Engineer: The target is a UTRA domain-containing protein from Bradyrhizobium.

Target sequence: PPADRDRLGVKKANKVVAITCRHSADKVPFAVEDRLIDLSSVPDAATADFSREPPGSWLLHHVPWTEAEHTISAIVADDRAAEALAIAVGAPCLVIDRYTWRSARTITAVRLLYPGDSHRLVARFKGG

Starting nanobody, numbered sequentially: QVQLVESGGGLVQAGGSLRLSCTASGYALGGFINAWYRQAPGKERELVAAISRLGSADYADSVKGRFTISRDNTKNTVSLQMDSLKPEDTAVYYCNANMMNIRERELEEFWGQGTQVTVSS

Computed backbone of the complex, before any changes:
Amino acid sequence: PPADRDRLGVKKANKVVAITCRHSADKVPFAVEDRLIDLSSVPDAATADFSREPPGSWLLHHVPWTEAEHTISAIVADDRAAEALAIAVGAPCLVIDRYTWRSARTITAVRLLYPGDSHRLVARFKGG
Amino acid sequence: QVQLVESGGGLVQAGGSLRLSCTASGYALGGFINAWYRQAPGKERELVAAISRLGSADYADSVKGRFTISRDNTKNTVSLQMDSLKPEDTAVYYCNANMMNIRERELEEFWGQGTQVTVSS
């Protein structure tokens, strides 16, 4: 089924754009995205229309990058997460934090929050 | 309180070397991108060298091959080795650290007070 996106908030400051999005499939929320974009590295982000293109996709199309770091962790839902994801406060959540750079210049940082009882990460490896 | 303190500046003859050091207190440098900037009289502050959280270094074209940035997380120090110095390298050198803080929805950025480097001909 197709995924939908609700923009829950945008904050613009001297140095960053901060964006919060809620992602849904079949009207059921499955992720909350909290993202920062570094305006000194990506000045066009200040005027980008993220209602037409999601921030992650926009960055992939407009901004080269060289390095990224993913951190995978678990938390329990606070009031904000519970409301946004339509889950109980205290419910387990899977968190993916990603920081992205071009050389030694910060591009973007994002936290993705998923309900833990309905989402998983799968990795498959072949030797040799 | 977060503080960055530079040291190692001074007067040196052209062709000489200096090593700048920047020590942080109040946070661990390894969680940040670390950089050296410089500003000569009458000019804008410019990036000289930067080192990413993963240890990749980047340099301004004017200093490539002559300057080396490094980080020592056990001493919480970032350094700039400056070799084959030229009079045009004369400037105040500033240590910088920055990191995105998703929870506070801001870019954290810190600057040192600067150290003077003077290269005589």
């Amino acid at each position: 089924p197709p995924a939908d996106r609700d923009r829950l908030g945008v904050k613009k400051a001297n140095k960053v754009v901060a964006i919060t999005c809620r992602h849904s499939a079949d009207k059921v929320p499955f992720a909350v995205e909290d993202r920062l974009i570094d305006l000194s590295s990506v000045p066009d982000a200040a005027t980008a229309d993220f209602s037409r293109e999601p921030p992650g996709s926009w960055l992939l199309h407009h901004v080269p990058w060289t390095e990224a770091e993913h951190t995978i962790s678990a938390i329990v839902a606070d009031d904000r997460a519970a409301e946004a994801l339509a889950i109980a406060v205290g419910a387990p959540c899977l968190v993916i934090d990603r920081y992205t750079w071009r050389s030694a210049r910060t591009i973007t940082a994002v936290r993705l929050l998923y309900p833990g009882d309905s989402h998983r990460l799968v990795a498959r490896f072949k030797g040799g | 309180q977060v503080q960055l303190v530079e040291s190692g500046g001074g007067l040196v003859q052209a062709g000489g070397s200096l090593r700048l050091s920047c020590t942080a207190s109040g946070y661990a440098l390894g969680g940040f991108i670390n950089a050296w900037y410089r500003q000569a009289p009458g000019k804008e502050r410019e990036l000289v060298a930067a080192i990413s959280r993963l240890g990749s270094a980047d340099y301004a074209d004017s200093v490539k091959g002559r300057f080396t940035i490094s980080r020592d997380n056990t001493k919480n120090t970032v350094s700039l080795q400056m070799d084959s110095l030229k009079p045009e390298d004369t400037a105040v050198y500033y240590c910088n650290a920055n990191m995105m803080n998703i929870r506070e929805r801001e870019l954290e950025e810190f600057w040192g007070q600067g150290t003077q480097v003077t290269v005589s001909s």

Analyst: Every structure and outcome here is a computed prediction, with no laboratory measurement behind it.

Engineer: What happens with Arg53 to Leu and Ser56 to Gly in the binder's CDR2?

Analyst: Predicted affinity falls relative to the starting design, our reference. Leu53 lies against the target's Tyr99 and Trp101 but cannot keep arginine's salt bridge to Glu69, and Gly56 gives up serine's hydrogen bond to the target's Glu67. The added nonpolar contact apparently does not repay those losses.

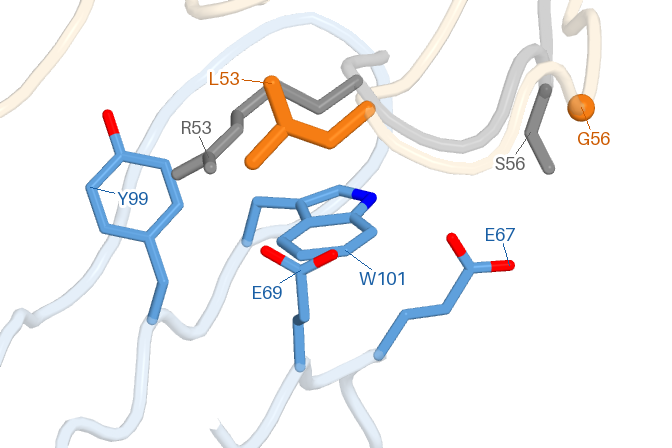
Arg53 to Leu and Ser56 to Gly near target Glu67 and Glu69, with old side chains gray, new ones orange and target residues blue. Only one of the repeated predictions is pictured each time, with dashes for its possible hydrogen bonds; the text goes by what most predictions agree on, which may be fewer bonds.

Engineer: And Ser52 to Asp with Arg53 to Asp in that loop?

Analyst: This is expected to be a much weaker binder. The originals pair with the target's Glu67 and Glu69, so the aspartates would put negative charge beside negative charge. Repulsion is plausible, though there is no reliable bound structure to inspect.

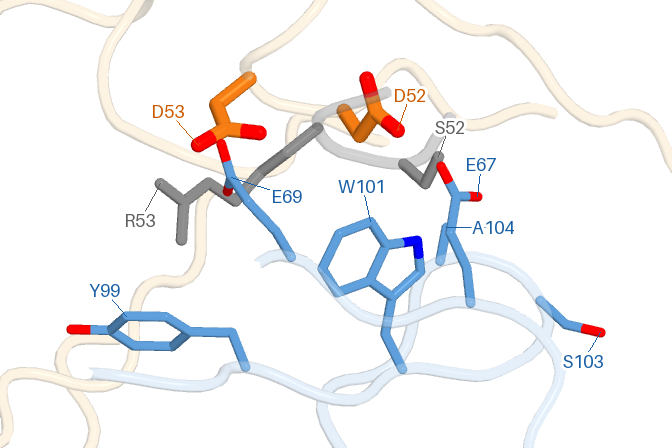
Ser52 to Asp and Arg53 to Asp near target Glu67, Glu69 and Trp101.

Engineer: How does the binder fare with Ile33 to Ala in CDR1 and Arg105 to Asn in CDR3?

Analyst: It scores below the reference. Ile33 rests against the target's Trp101, Ala104 and Thr106, while the small alanine only grazes Ala104. Asn105 stays beside the target's Ala18 but lacks arginine's hydrogen bond to Thr20. Either loss could be responsible.

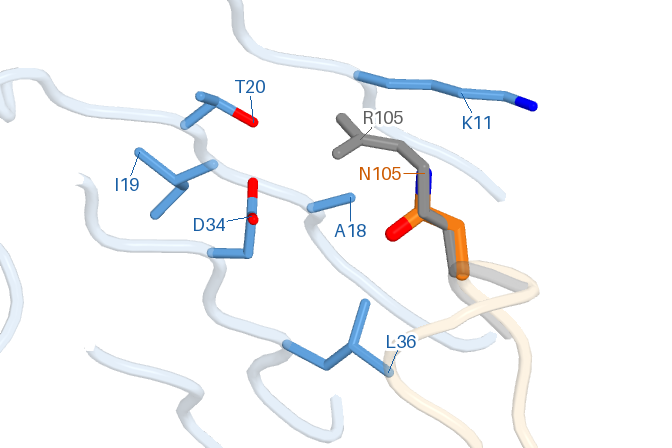
Binder Arg105 to Asn near target Ala18 and Thr20.

Engineer: What about Ile33 to Leu with Ser56 to Arg?

Analyst: Predicted affinity is essentially unchanged, so the reference stays. Leu33 keeps the target's Trp101 and Ala104, exchanging Thr106 for the target's Arg105. Arg56 lies against the target's Glu67 in place of a hydrogen bond, but forms no salt bridge despite the opposite charges.

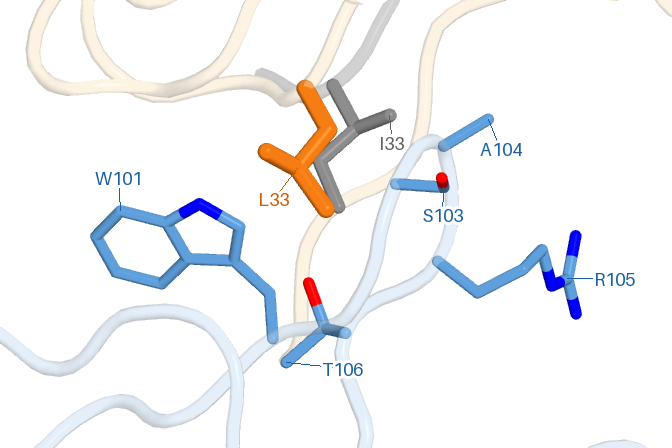
Ile33 to Leu near target Trp101, Ala104 and Arg105.

Engineer: Suppose the binder takes Arg53 to His and Ser56 to Pro.

Analyst: That design comes out behind in the prediction. His53 still meets the target's Trp101 and Glu69, but a hydrogen bond replaces the salt bridge, as fits a mostly uncharged side chain. Pro56 has no hydroxyl to offer the target's Glu67. Both acids seem less well partnered.

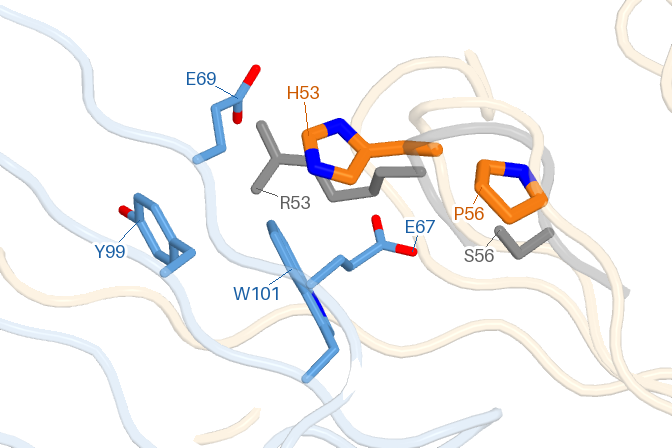
Arg53 to His and Ser56 to Pro near target Glu67, Glu69 and Trp101.

Engineer: What do Leu54 to Ile in CDR2 and Glu109 to Tyr in CDR3 do?

Analyst: They lower predicted affinity. Ile54 sits against the target's Glu67 just as leucine does. Tyr109 touches the target's Lys15 but lacks the charge for glutamate's salt bridge. That is the likelier cause, although the substitutions are not tested separately.

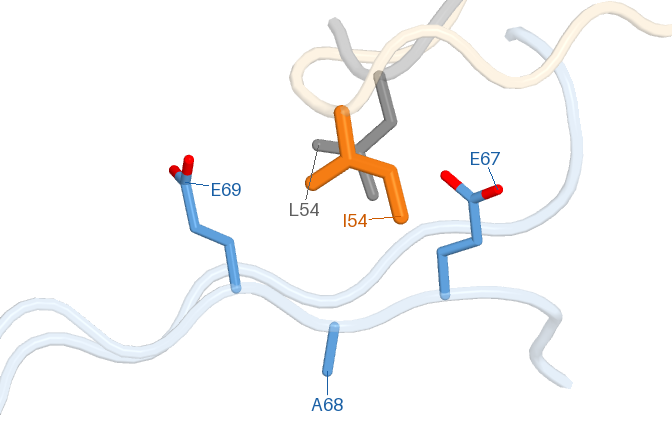
Leu54 to Ile near target Glu67 and Glu69.

Engineer: And Ile102 to Thr with Leu107 to Arg, both in CDR3?

Analyst: The design scores level with the reference and is not kept. Thr102 holds the target's Ala109 and Val110 and gains Leu36, but loses Asp34 and Arg111. Arg107 leaves the target's Lys15 for Val16 and a salt bridge with Asp38. Gains and losses may cancel.

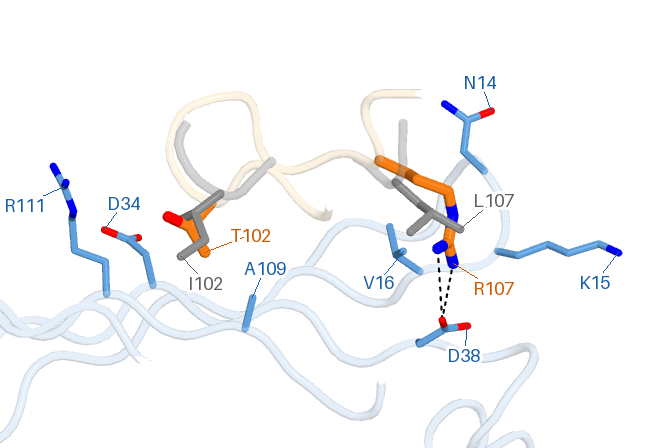
Ile102 to Thr and Leu107 to Arg near target Val16, Asp38 and Ala109.

Engineer: How about Arg53 to Ile with Ser56 to Leu?

Analyst: Predicted affinity drops steeply, and the model cannot place the binder with confidence. Neither hydrocarbon side chain could supply the original salt bridge to the target's Glu69 or hydrogen bond to Glu67. Covering those acids without polar partners may be costly.

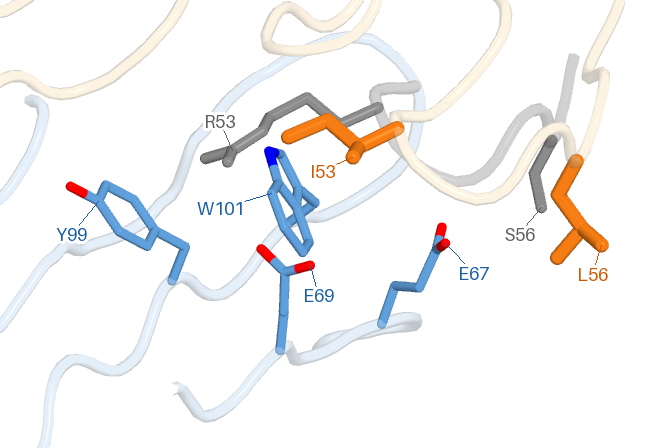
Arg53 to Ile and Ser56 to Leu near target Glu67 and Glu69.

Engineer: What follows from Asn98 to Arg and Met100 to Leu in CDR3?

Analyst: Predicted affinity rises, and this design becomes the reference. Asn98 hardly reaches the target's Thr106, whereas the long, positive arginine forms a salt bridge with Asp38 and a hydrogen bond with Ser40. Leu100 preserves most of methionine's contacts, including the target's Leu36, Thr108 and Ala109. The new polar bonds probably help, though the gain belongs to the pair.

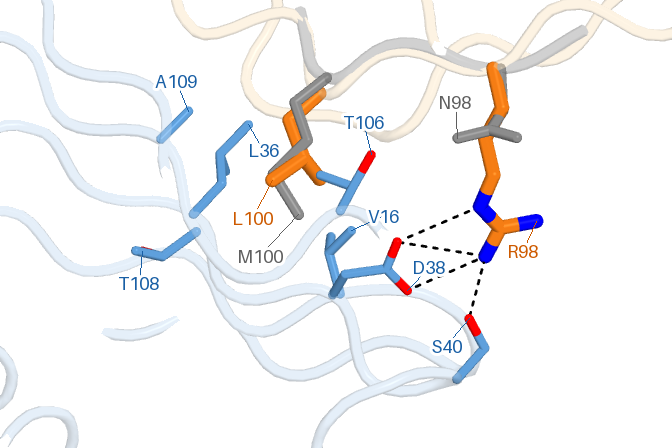
Asn98 to Arg and Met100 to Leu near target Leu36, Asp38 and Ser40.

Engineer: On that background, what about Ile51 to Ala and Ser52 to Asn?

Analyst: The prediction is about even, so neither is carried forward. Binder position 51 only brushes the target's Ala104 either way. Asn52 keeps serine's hydrogen bond to the target's Glu67, adds one to the Ser103 backbone, and trades Ala104 for Trp101. These contacts do not explain the lack of a gain.

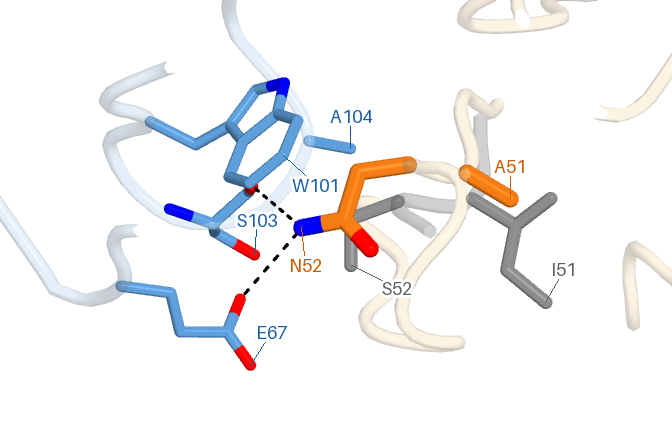
Ile51 to Ala and Ser52 to Asn near target Glu67, Trp101 and Ser103.

Engineer: What if the binder has Ser56 to Trp and Arg105 to Lys?

Analyst: It is expected to be a weaker binder. Trp56 hydrogen-bonds to the target's Ser103, but binder positions 52 and 56 both lose their bonds to Glu67. Lys105 retains the salt bridge that arginine makes to the target's Asp34 in this reference, yet loses Thr20 and approaches the positive Arg80. Conserving charge may not be enough.

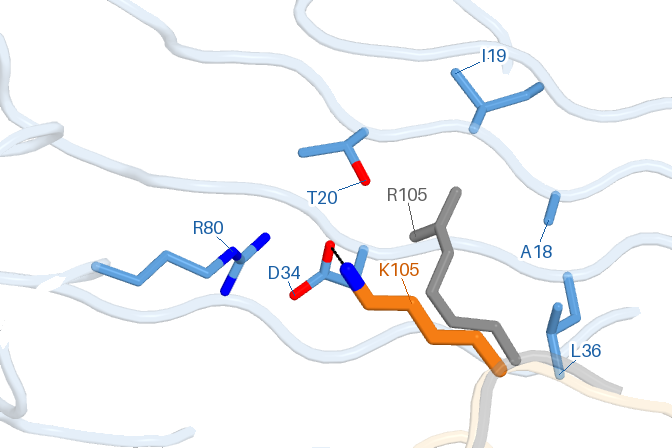
Binder Arg105 to Lys near target Thr20, Asp34 and Arg80.

Engineer: And Arg53 to Leu combined with Ile102 to Thr?

Analyst: It scores below the reference. Leu53 loses the salt bridge to the target's Glu69 and the contact with Trp101, while the smaller Thr102 lets go of the target's Arg35 and Arg111. Since Thr102 appeared earlier in a level design, suspicion falls more on losing Arg53.

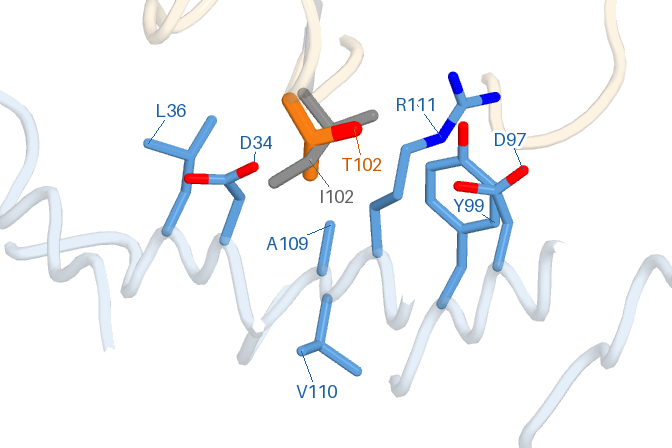
Ile102 to Thr near target Leu36, Ala109 and Arg111.

Engineer: How do Ile33 to Thr and Ser52 to Asn fare together?

Analyst: They come out ahead in the prediction, and both enter the reference. Thr33 exchanges nonpolar contact with the target's Trp101 and Ala104 for a hydrogen bond to Thr106. Asn52 touches that Trp101 and Ala104 while bonding to Glu67 and the Ser103 backbone. Asn52 brought no net gain alongside Ala51, so its value may depend on its neighbours.

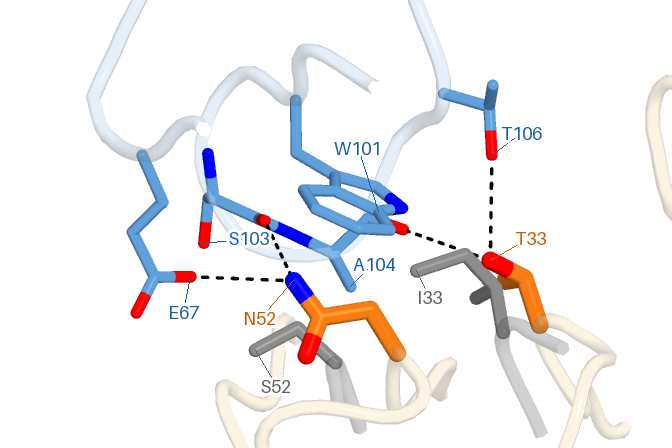
Ile33 to Thr and Ser52 to Asn near target Trp101, Ser103 and Thr106.

Engineer: What about Ala50 to Leu and Asp58 to Glu in CDR2?

Analyst: The design is expected to be a stronger binder and takes over as the reference. Ala50 scarcely meets the target's Ala104, but leucine reaches both it and the target's Arg105. Glu58 keeps aspartate's salt bridge to that arginine and also lies along it. The binder's Ile102 gains a backbone hydrogen bond to the target's Tyr99. Closer packing seems to outweigh the loss of the hydrogen bonds from Asn52 and Ser56 to the target's Glu67.

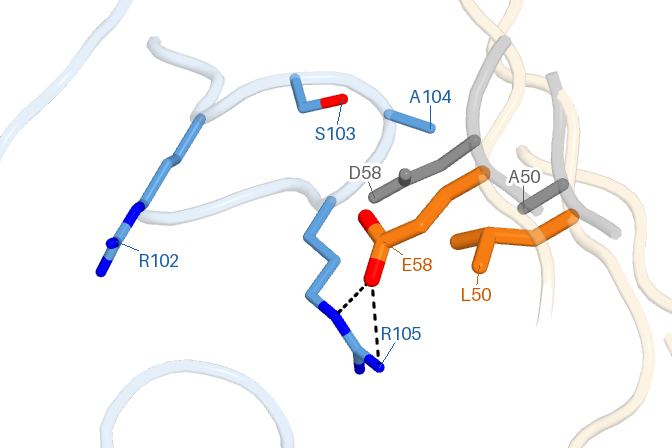
Ala50 to Leu and Asp58 to Glu near target Ala104 and Arg105.

Engineer: Then what of Leu50 to Val with the binder's Arg105 to Ile?

Analyst: Predicted affinity falls sharply. The shorter Val50 keeps the target's Ala104 but no longer reaches the target's Arg105. Ile105 stays against the target's Asp34, without a complementary charge, and leaves Arg80. The binder's Ile102 also loses its backbone bond. Removing the like-charge pairing with Arg80 evidently does not compensate.

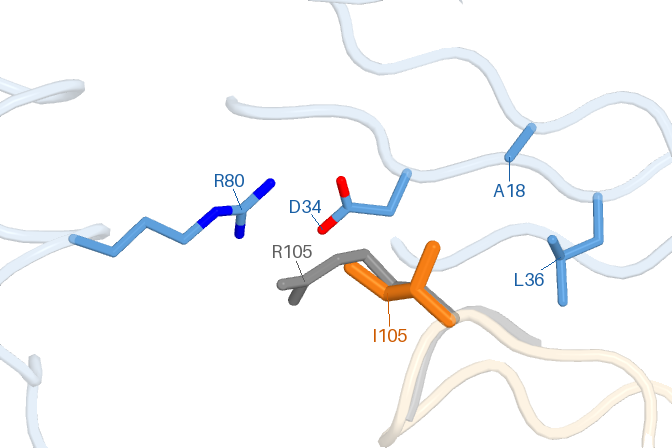
Binder Arg105 to Ile near target Asp34 and Arg80.

Engineer: And Arg103 to Thr with Arg105 to His, in the binder's CDR3?

Analyst: This scores far below the reference, with no dependable bound arrangement. In the reference, Arg103 only skims the target's Arg111, while the binder's Arg105 lies against Asp34 and Arg80. Losing the latter's reach and charge may matter, but those modest contacts do not account for so large a drop.

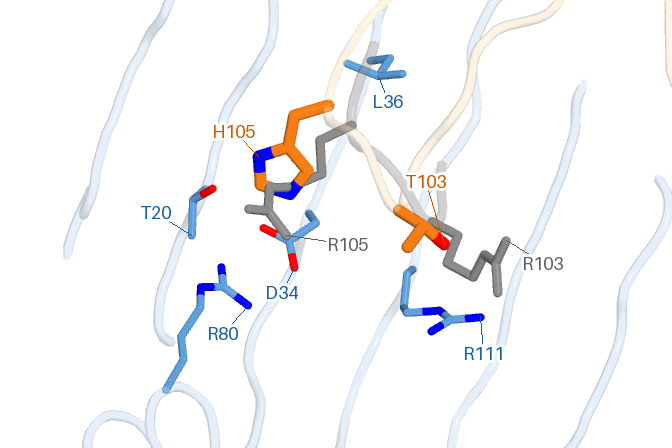
Binder Arg103 to Thr and Arg105 to His near target Asp34, Arg80 and Arg111.

Engineer: What happens with Asn52 to Val in CDR2 and Asn101 to Tyr in CDR3?

Analyst: The design comes out far behind in the prediction, and its placement is uncertain. Valine cannot reproduce asparagine's hydrogen bond to the target's Ser103 backbone. Asn101 makes only glancing contact with the target's Leu36 and Tyr99, but a bulky ring there might disturb the loop. Both explanations are conjecture.

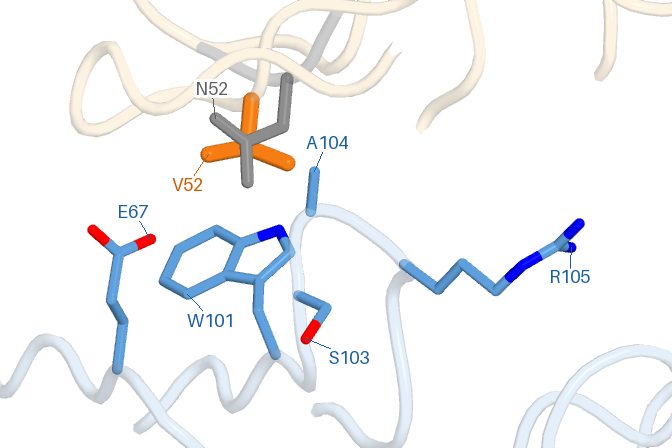
Asn52 to Val near target Trp101, Ser103 and Ala104.

Engineer: How about Leu50 to Ala with Glu106 to Ser?

Analyst: Predicted affinity falls. Binder position 106 is marginal to the target's Leu36 before and after. Ala50 loses leucine's packing on the target's Ala104 and Arg105, and Ile102 loses its backbone bond to Tyr99. The hydrogen bonds to the target's Glu67 return without rescuing the design, which suggests that leucine's bulk matters more.

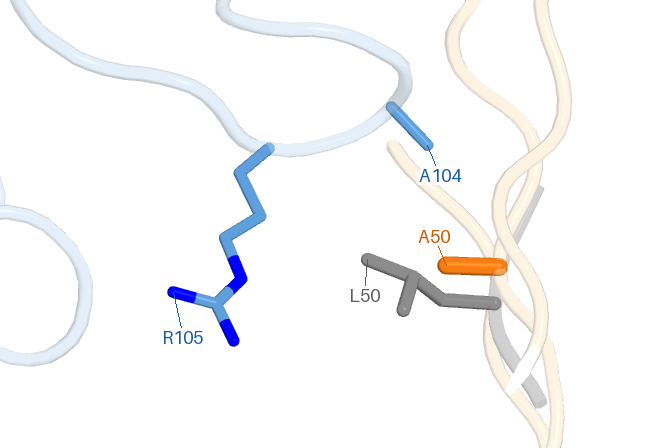
Leu50 to Ala near target Ala104 and Arg105.

Engineer: Which design is best overall?

Analyst: The one carrying Ile33 to Thr, Ala50 to Leu, Ser52 to Asn, Asp58 to Glu, Asn98 to Arg and Met100 to Leu. It scores far above the starting design, with a confidently modelled interface.

Its sequence: QVQLVESGGGLVQAGGSLRLSCTASGYALGGFTNAWYRQAPGKERELVALINRLGSAEYADSVKGRFTISRDNTKNTVSLQMDSLKPEDTAVYYCNARMLNIRERELEEFWGQGTQVTVSS

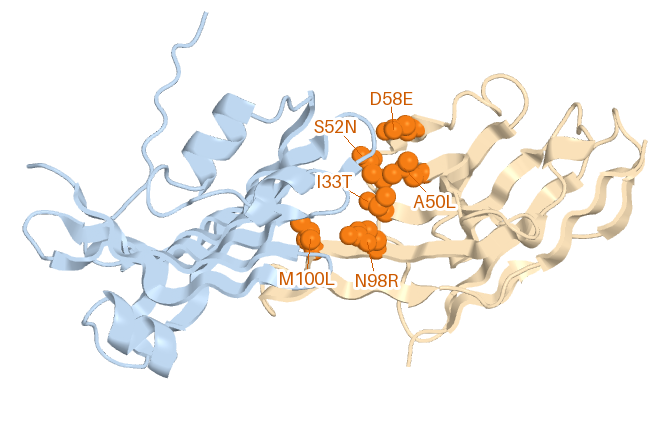
The whole final complex, target pale blue and binder pale orange, with side chains that differ from the start as orange spheres.

Engineer: So what does this target want from a binder?

Analyst: The predictions favor nonpolar packing bordered by matched charges, though the paired substitutions leave individual credit uncertain. In CDR3, aliphatic Leu100 and Ile102 cover the target's strands around Leu36 and Ala109, with backbone bonds to Tyr99. Beside them, the binder's Arg98 pairs with Asp38 and Ser40, and Glu109 with Lys15.

Around the target's Trp101 to Thr106, they favor a hydroxyl at binder position 33, a leucine-sized side chain at 50, an amide at 52 and a long acid at 58, facing the target's Arg105. The binder's Arg53 bridges to Glu69 and rests on Trp101.

Every design replacing the binder's Arg53 or Arg105 is predicted to be weaker. The predictions also disfavor acids facing the target's Glu67 and Glu69, shrinking Leu50, and trading salt bridges for nonpolar contact. Hydrogen bonds to Glu67 appear dispensable when the neighbouring packing improves.